The binder covered a mostly helical surface of large ribosomal subunit protein uL29, formed by the N-terminal segment and a long C-terminal helix where lysines and arginines lie among alanines and leucines.

Target sequence: MKAKELRDLTSEELMNKLNDFKSELFSLRFQLATGQLENTARIKFVKKDIAKVKTVLAERKLYETRA

Starting antibody Fv: VH: EVQLVESGGGLVQPGGSLRLSCAASGFSFEDYYMNWVRQAPGKGLEWVGEIAFESYGYTTHYAESVKGRFTISRDDSKNSLYLQMNSLKTEDTAVYYCARIVFGGDDDDDDGYGDDPWGQGTTVTVSS VL: DIVMTQTPLSLSVTPGQPASISCKSSQSLPLGNLFTLLNWVLQKPGQSPQRLIYEASNLASGVPDRFSGSGSGTDFTLKISRVEAEDVGVYYCMQLLRFFTFGQGTKLEIK

This is the structural model for those sequences.
Amino acid sequence: MKAKELRDLTSEELMNKLNDFKSELFSLRFQLATGQLENTARIKFVKKDIAKVKTVLAERKLYETRA
Amino acid sequence: EVQLVESGGGLVQPGGSLRLSCAASGFSFEDYYMNWVRQAPGKGLEWVGEIAFESYGYTTHYAESVKGRFTISRDDSKNSLYLQMNSLKTEDTAVYYCARIVFGGDDDDDDGYGDDPWGQGTTVTVSS
Amino acid sequence: DIVMTQTPLSLSVTPGQPASISCKSSQSLPLGNLFTLLNWVLQKPGQSPQRLIYEASNLASGVPDRFSGSGSGTDFTLKISRVEAEDVGVYYCMQLLRFFTFGQGTKLEIK
């Protein structure tokens, strides 16, 4: 997902997205360890999406405190 | 691959002006805060300022040492960040880095989304 | 402004020995219950800065596990369990809570 799309979500929706991506990453790592993962590039993209969600959440919290 | 390439440094007299550029590639430049950081010869790193992106109104903030003299701007269509430096002082002599800073990251982030990518820098010398 | 204070400002270490660098911030750095906004950055001789540790204790990709970060609130520590020749450079702590400010830097040299 692009950061722009994530910025349309509420902070609660972003926390849910973060948890969903973390769960997916855990599942993908398990599939890799058992030799079942077909698309290993998905791990990389999920990590990127986690970082983007964290960045948007941090921006919102920090923007609220900047004045 | 994320890349930041600074340019426009050079020798300038006190009171002069100089414009630095930073070309960005490998990421969606328009979606990130961008920063300038400088390092005087033999000294530590000093934050110069930031510019927000469109959703935050392109708002800028500056270190007190440069406020009123430096202006940060961006052109998202060209993936470019700029630093306009006016009324330059000898204290402004430094290597200038552009930087994208993200919050968080995973240990396994290979593409730099969790990393703080830094350019190679461009040197500004303010001397008589 | 958040002031970051590093000690020591210079370290000379025999290879194979441990090293420890302290960083103290003038304000608490946790962003609620989300993250601690403290990074460690290494600038090797002749190179641009590179992230070493993020969120106080997490190793950046490719960083050897002889590096570790710890601390919370206002007090943070970077440790190297066994210093190697490639570890020379200047280490900065960096806060991200209110804009960005850096500690003064700690120059690590081999004895």

Numbering is sequential along each chain. Every binding outcome here was calculated from predicted structures, and nothing was measured.

## Mutant 1

Heavy-chain Y33F, F103L, D106Y and D107Y together came out ahead in the prediction and were kept. The starting design had no reliable placement on the target. Now heavy-chain Phe33 lay against target Glu59, while in CDR-H3, Leu103 covered target Ala58 and Leu62, and Tyr106 met target Ala3, Ala51, Lys52 and Thr55. Heavy-chain Tyr107 made no lasting contact. Leucine and tyrosine plausibly suited this partly nonpolar strip, though no edit was isolated.

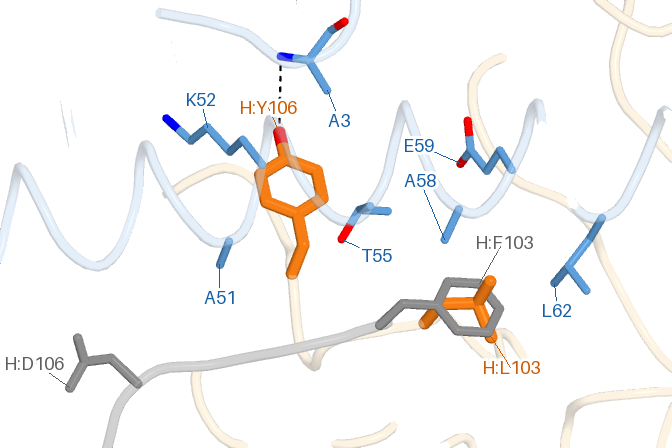
Heavy-chain F103L and D106Y near target Ala51, Thr55, Ala58 and Leu62, with old side chains gray, new ones orange and target residues blue. The close-ups each come from a single predicted structure, whose polar contacts are dashed; the description keeps to bonds found in a majority of the models.

## Mutant 2

Heavy-chain E30S, F53H and Y106D with light-chain F35G left predicted affinity about level with the best design so far and were dropped. Heavy-chain Asp106 only grazed target Ala51, light-chain Gly35 lost target Lys54 and Ala58, and heavy-chain Ser30 was unengaged. Heavy-chain His53 added hydrogen bonds to target Arg7 and Glu59, perhaps offsetting the lost aromatic packing.

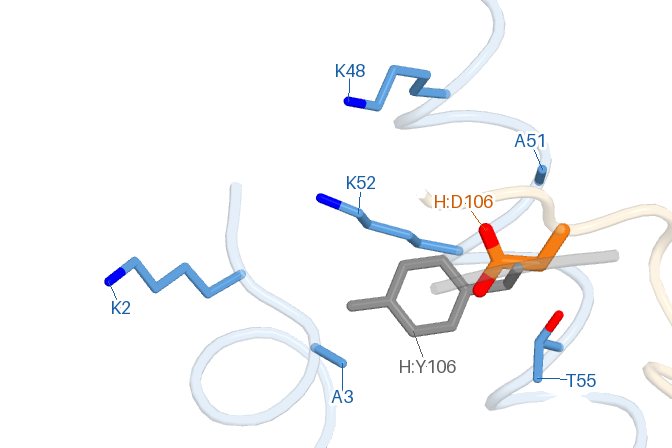
Heavy-chain Y106D near target Ala3, Ala51, Lys52 and Thr55.

## Mutant 3

Heavy-chain Y56T and D110R with light-chain G32D and F35L ranked about the same and were not kept. Light-chain Asp32 gained a salt bridge to target Lys61, and light-chain Leu35 preserved the earlier packing. Possibly cancelling that gain, heavy-chain position 110 lost its bridge to target Lys2, and the smaller heavy-chain Thr56 scarcely reached target Tyr63.

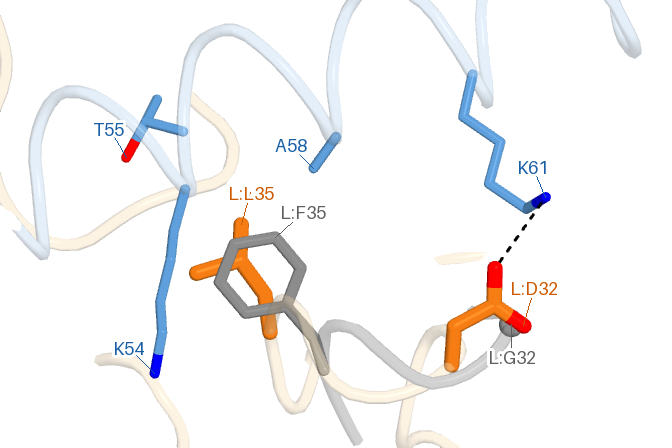
Light-chain F35L and G32D near target Lys54, Ala58 and Lys61.

## Mutant 4

Heavy-chain E50D, alone in CDR-H2, was computed to be favorable and was carried forward. Both acids formed a salt bridge with target Arg66, but with aspartate, heavy-chain Trp47 and His61 also packed against that arginine. The shorter side chain may have let it settle closer.

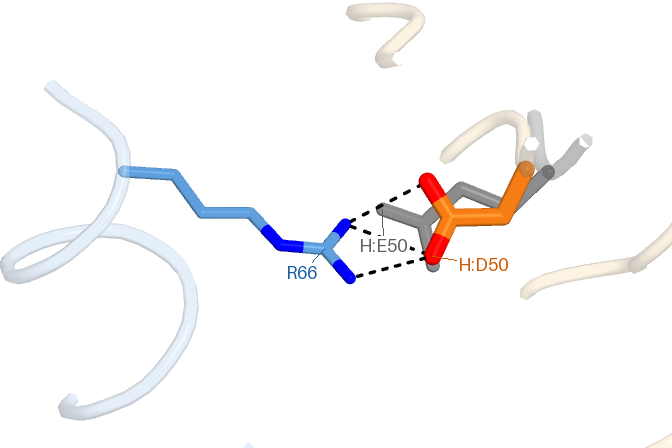
Heavy-chain E50D beside target Arg66.

## Mutant 5

With heavy-chain V102D and D108R and light-chain L31F and L37M, predicted affinity fell, and the set was discarded. Light-chain Phe31 added target Leu57, while light-chain Met37 stayed off the interface and heavy-chain Asp102 remained marginal. Heavy-chain position 108 lost its hydrogen bond to the target Ala3 backbone, and neighboring salt bridges to target Lys2 and Lys48 disappeared. Arginine may have suited these basic surroundings poorly.

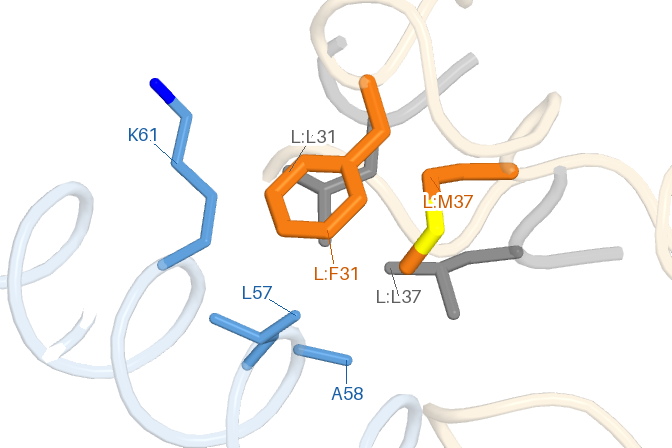
Light-chain L31F and L37M with target Leu57, Ala58 and Lys61.

## Mutant 6

Light-chain A60S and R98P were favored by the calculation and retained. In CDR-L3, Arg98 had only brushed target Leu62 and Thr65, whereas the proline's backbone hydrogen-bonded to target Arg66. Proline may have stiffened the loop while removing a positive charge near that arginine. Light-chain position 60 made no steady contact either way.

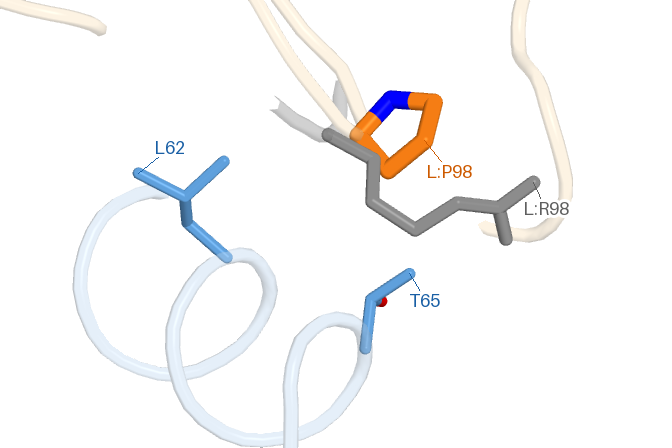
Light-chain R98P near target Leu62 and Thr65.

## Mutant 7

Heavy-chain D31N and V102A ranked better, giving a new best design so far. Heavy-chain Asn31 traded a salt bridge with target Lys4 for packing, and heavy-chain Ala102 largely withdrew from target Thr55. Those changes hardly explain the gain, which may have come indirectly: heavy-chain His61 and Tyr107 formed hydrogen bonds to target Arg66 and Glu59, respectively.

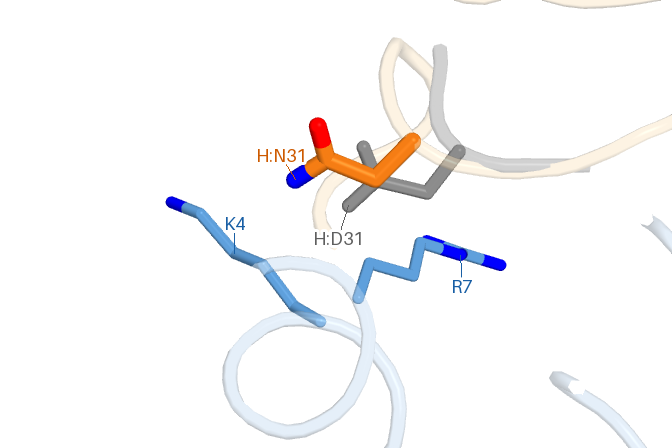
Heavy-chain D31N near target Lys4 and Arg7.

## Mutant 8

Heavy-chain N31D and Y107D with light-chain F35L and L97D came out far behind in the prediction and were rejected. The pose shifted. Heavy-chain Asp107 lost the tyrosine's hold on target Ala3, Thr55 and Glu59, light-chain Leu35 missed target Leu57, and light-chain Asp97 nearly left target Leu62. Placing charges against nonpolar groups was probably costly.

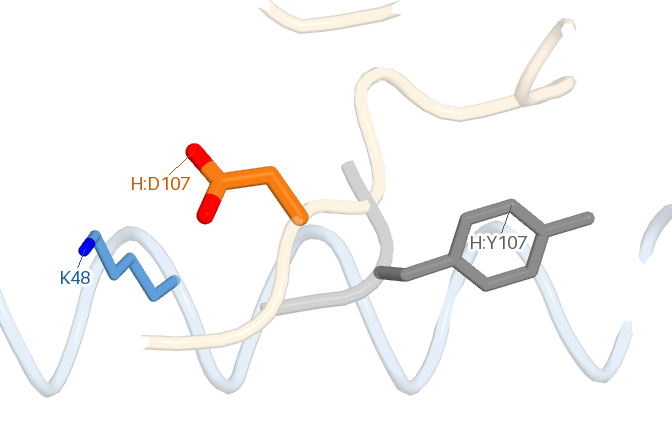
Heavy-chain Y107D near target Lys48, with the old binder laid onto the new pose.

## Mutant 9

Heavy-chain Y106G plus light-chain P98Y was strongly disfavored by the calculation and dropped. Glycine kept the backbone hydrogen bond to target Thr55 but had no ring to cover target Lys48 and Ala51. Light-chain Tyr98 lost the backbone bond to target Arg66. Either loss could have mattered.

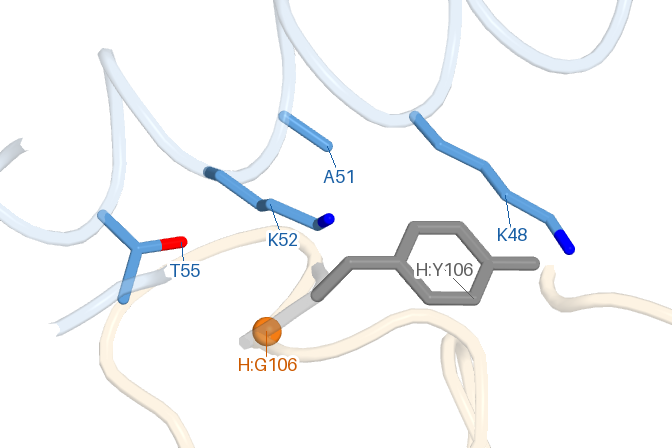
Heavy-chain Y106G near target Lys48, Ala51 and Thr55.

## Mutant 10

Light-chain E55D made little difference to the prediction, so glutamate stayed. The shorter CDR-L2 acid stopped packing against target Lys54 but kept the salt bridge, suggesting that length mattered little here.

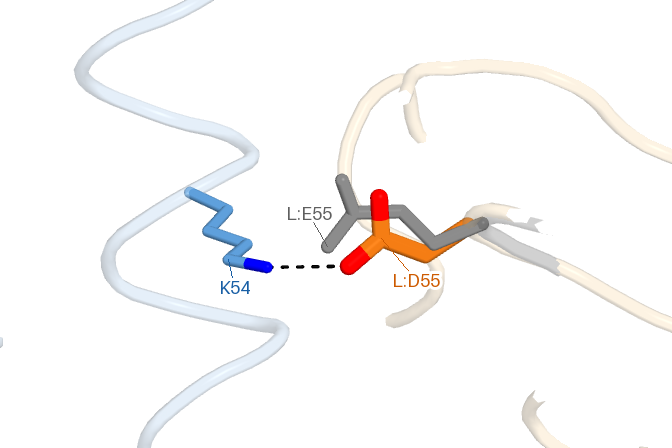
Light-chain E55D beside target Lys54.

## Mutant 11

After heavy-chain L103D and light-chain Y54F, predicted affinity fell sharply, and neither was kept. Heavy-chain Asp103 still met target Ala58 and Leu62 but left target Glu59, consistent with a poorly solvated charge near another acid. Without its hydroxyl, light-chain framework position 54 lost target Ala51.

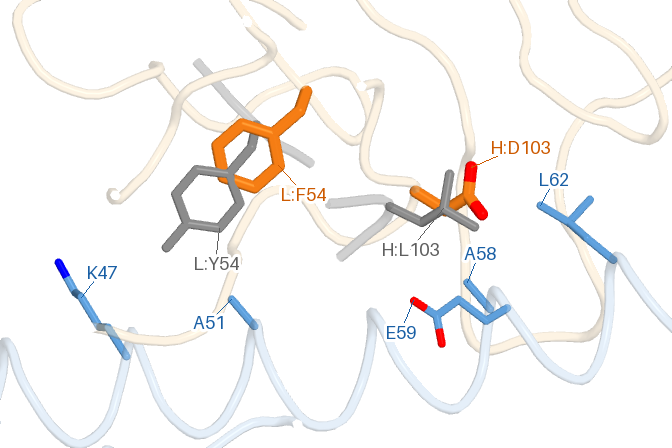
Heavy-chain L103D and light-chain Y54F with target Ala51, Ala58, Glu59 and Leu62.

## Mutant 12

Heavy-chain A102V and L103F, both reversions, ranked far worse and were discarded. The valine made no steady contact, and phenylalanine covered the same target residues as leucine. However, hydrogen bonds from heavy-chain Gly104 to target Thr55 and heavy-chain His61 to target Arg66 vanished, so the added bulk may have disturbed the surrounding fit.

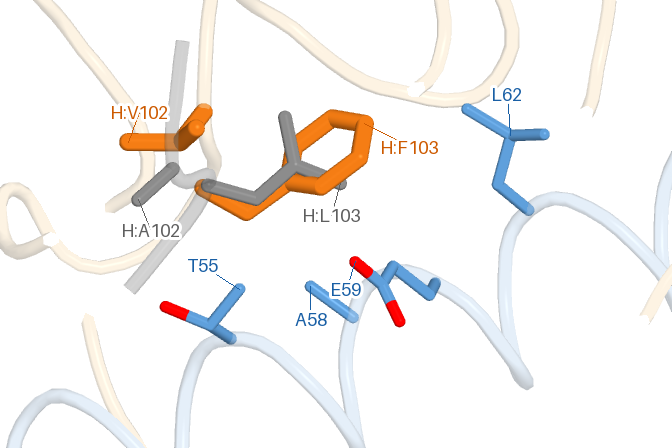
Heavy-chain L103F and A102V with target Thr55, Ala58, Glu59 and Leu62.

## Mutant 13

Heavy-chain G105Y with light-chain Y54Q was computed to be highly unfavorable and was set aside. The new tyrosine rested on target Ala51, which light-chain position 54 and heavy-chain Tyr106 both lost. Heavy-chain Gly104 also lost its bond to target Thr55, suggesting that the ring crowded the loop.

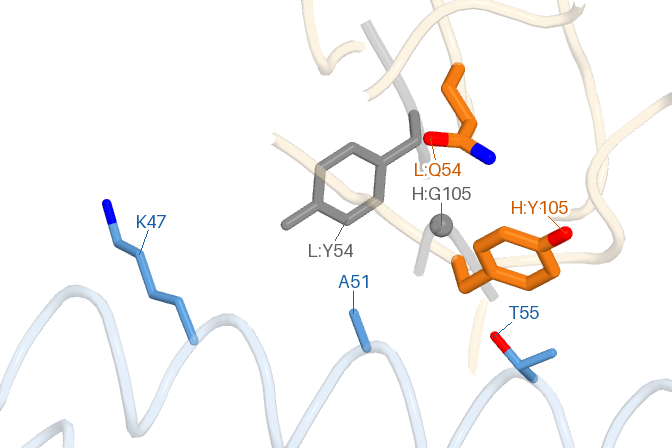
Heavy-chain G105Y and light-chain Y54Q with target Lys47, Ala51 and Thr55.

## Mutant 14

Heavy-chain N31D and D50E with light-chain F35P and F99P finished far behind in the prediction and were rejected. Heavy-chain Asp31 regained its bridge to target Lys4, and light-chain Pro35 still met target Lys54. But heavy-chain Glu50 turned from target Arg66 to Tyr63, and light-chain Pro99 lost the ring's packing against target Arg66. Releasing that arginine plausibly contributed.

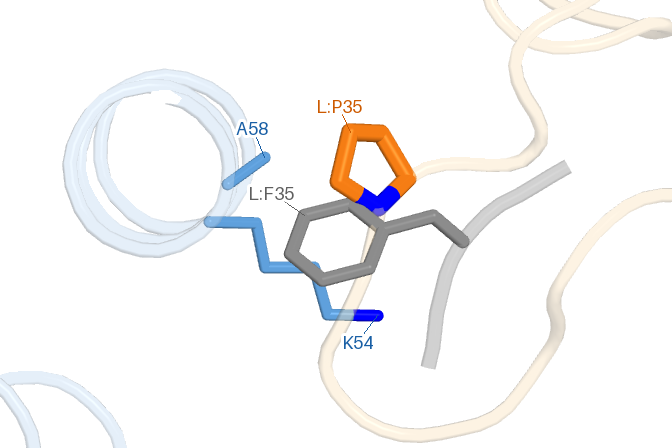
Light-chain F35P near target Lys54 and Ala58, with the old binder laid onto the new pose.

## Mutant 15

Heavy-chain L103F and D108I lowered predicted affinity steeply and were not adopted. Heavy-chain Phe103 lost target Ala58. Heavy-chain Ile108 lay on target Ala3 and Thr55 instead of Lys2, possibly displacing heavy-chain Tyr107, which lost its packing with target Ala3 and its bond to target Glu59.

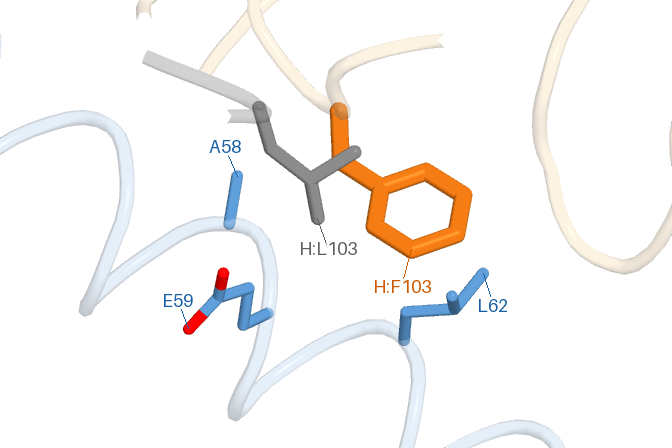
Heavy-chain L103F near target Ala58, Glu59 and Leu62.

## The resulting design

Mutant 7 was the overall best, carrying heavy-chain D31N, Y33F, E50D, V102A, F103L, D106Y and D107Y, and light-chain A60S and R98P. It ranked far better than the start, with a moderately confident predicted interface.

Final sequence: VH: EVQLVESGGGLVQPGGSLRLSCAASGFSFENYFMNWVRQAPGKGLEWVGDIAFESYGYTTHYAESVKGRFTISRDDSKNSLYLQMNSLKTEDTAVYYCARIALGGYYDDDDGYGDDPWGQGTTVTVSS VL: DIVMTQTPLSLSVTPGQPASISCKSSQSLPLGNLFTLLNWVLQKPGQSPQRLIYEASNLSSGVPDRFSGSGSGTDFTLKISRVEAEDVGVYYCMQLLPFFTFGQGTKLEIK

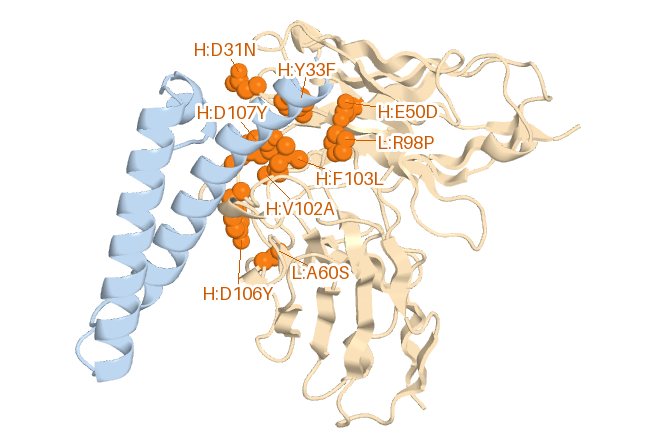
The whole final complex, with the target pale blue, the binder pale orange and side chains that differ from the start as orange spheres.

## What the target wants

The predictions favored a CDR-H3 fitted closely along the helix: heavy-chain Leu103 on target Ala58, Glu59 and Leu62, heavy-chain Gly104 bonded to target Thr55, and heavy-chain Tyr106 and Tyr107 over target Ala51 and Ala3. Support for heavy-chain Tyr106 was mixed, since one mutant lost it without a net penalty.

At target Arg66, they favored the short acid of heavy-chain Asp50, the only improvement isolated, surrounded by heavy-chain His61 and light-chain Pro98 and Phe99. Opposite target Lys54, either acid served at light-chain position 55.

The calculations disfavored mutants with aspartate or phenylalanine at heavy-chain 103, bulk at heavy-chain 105, or acids at heavy-chain 107 and light-chain 97, although each came with other edits. Above all, they argued against disturbing the polar contacts to target Thr55 and Arg66.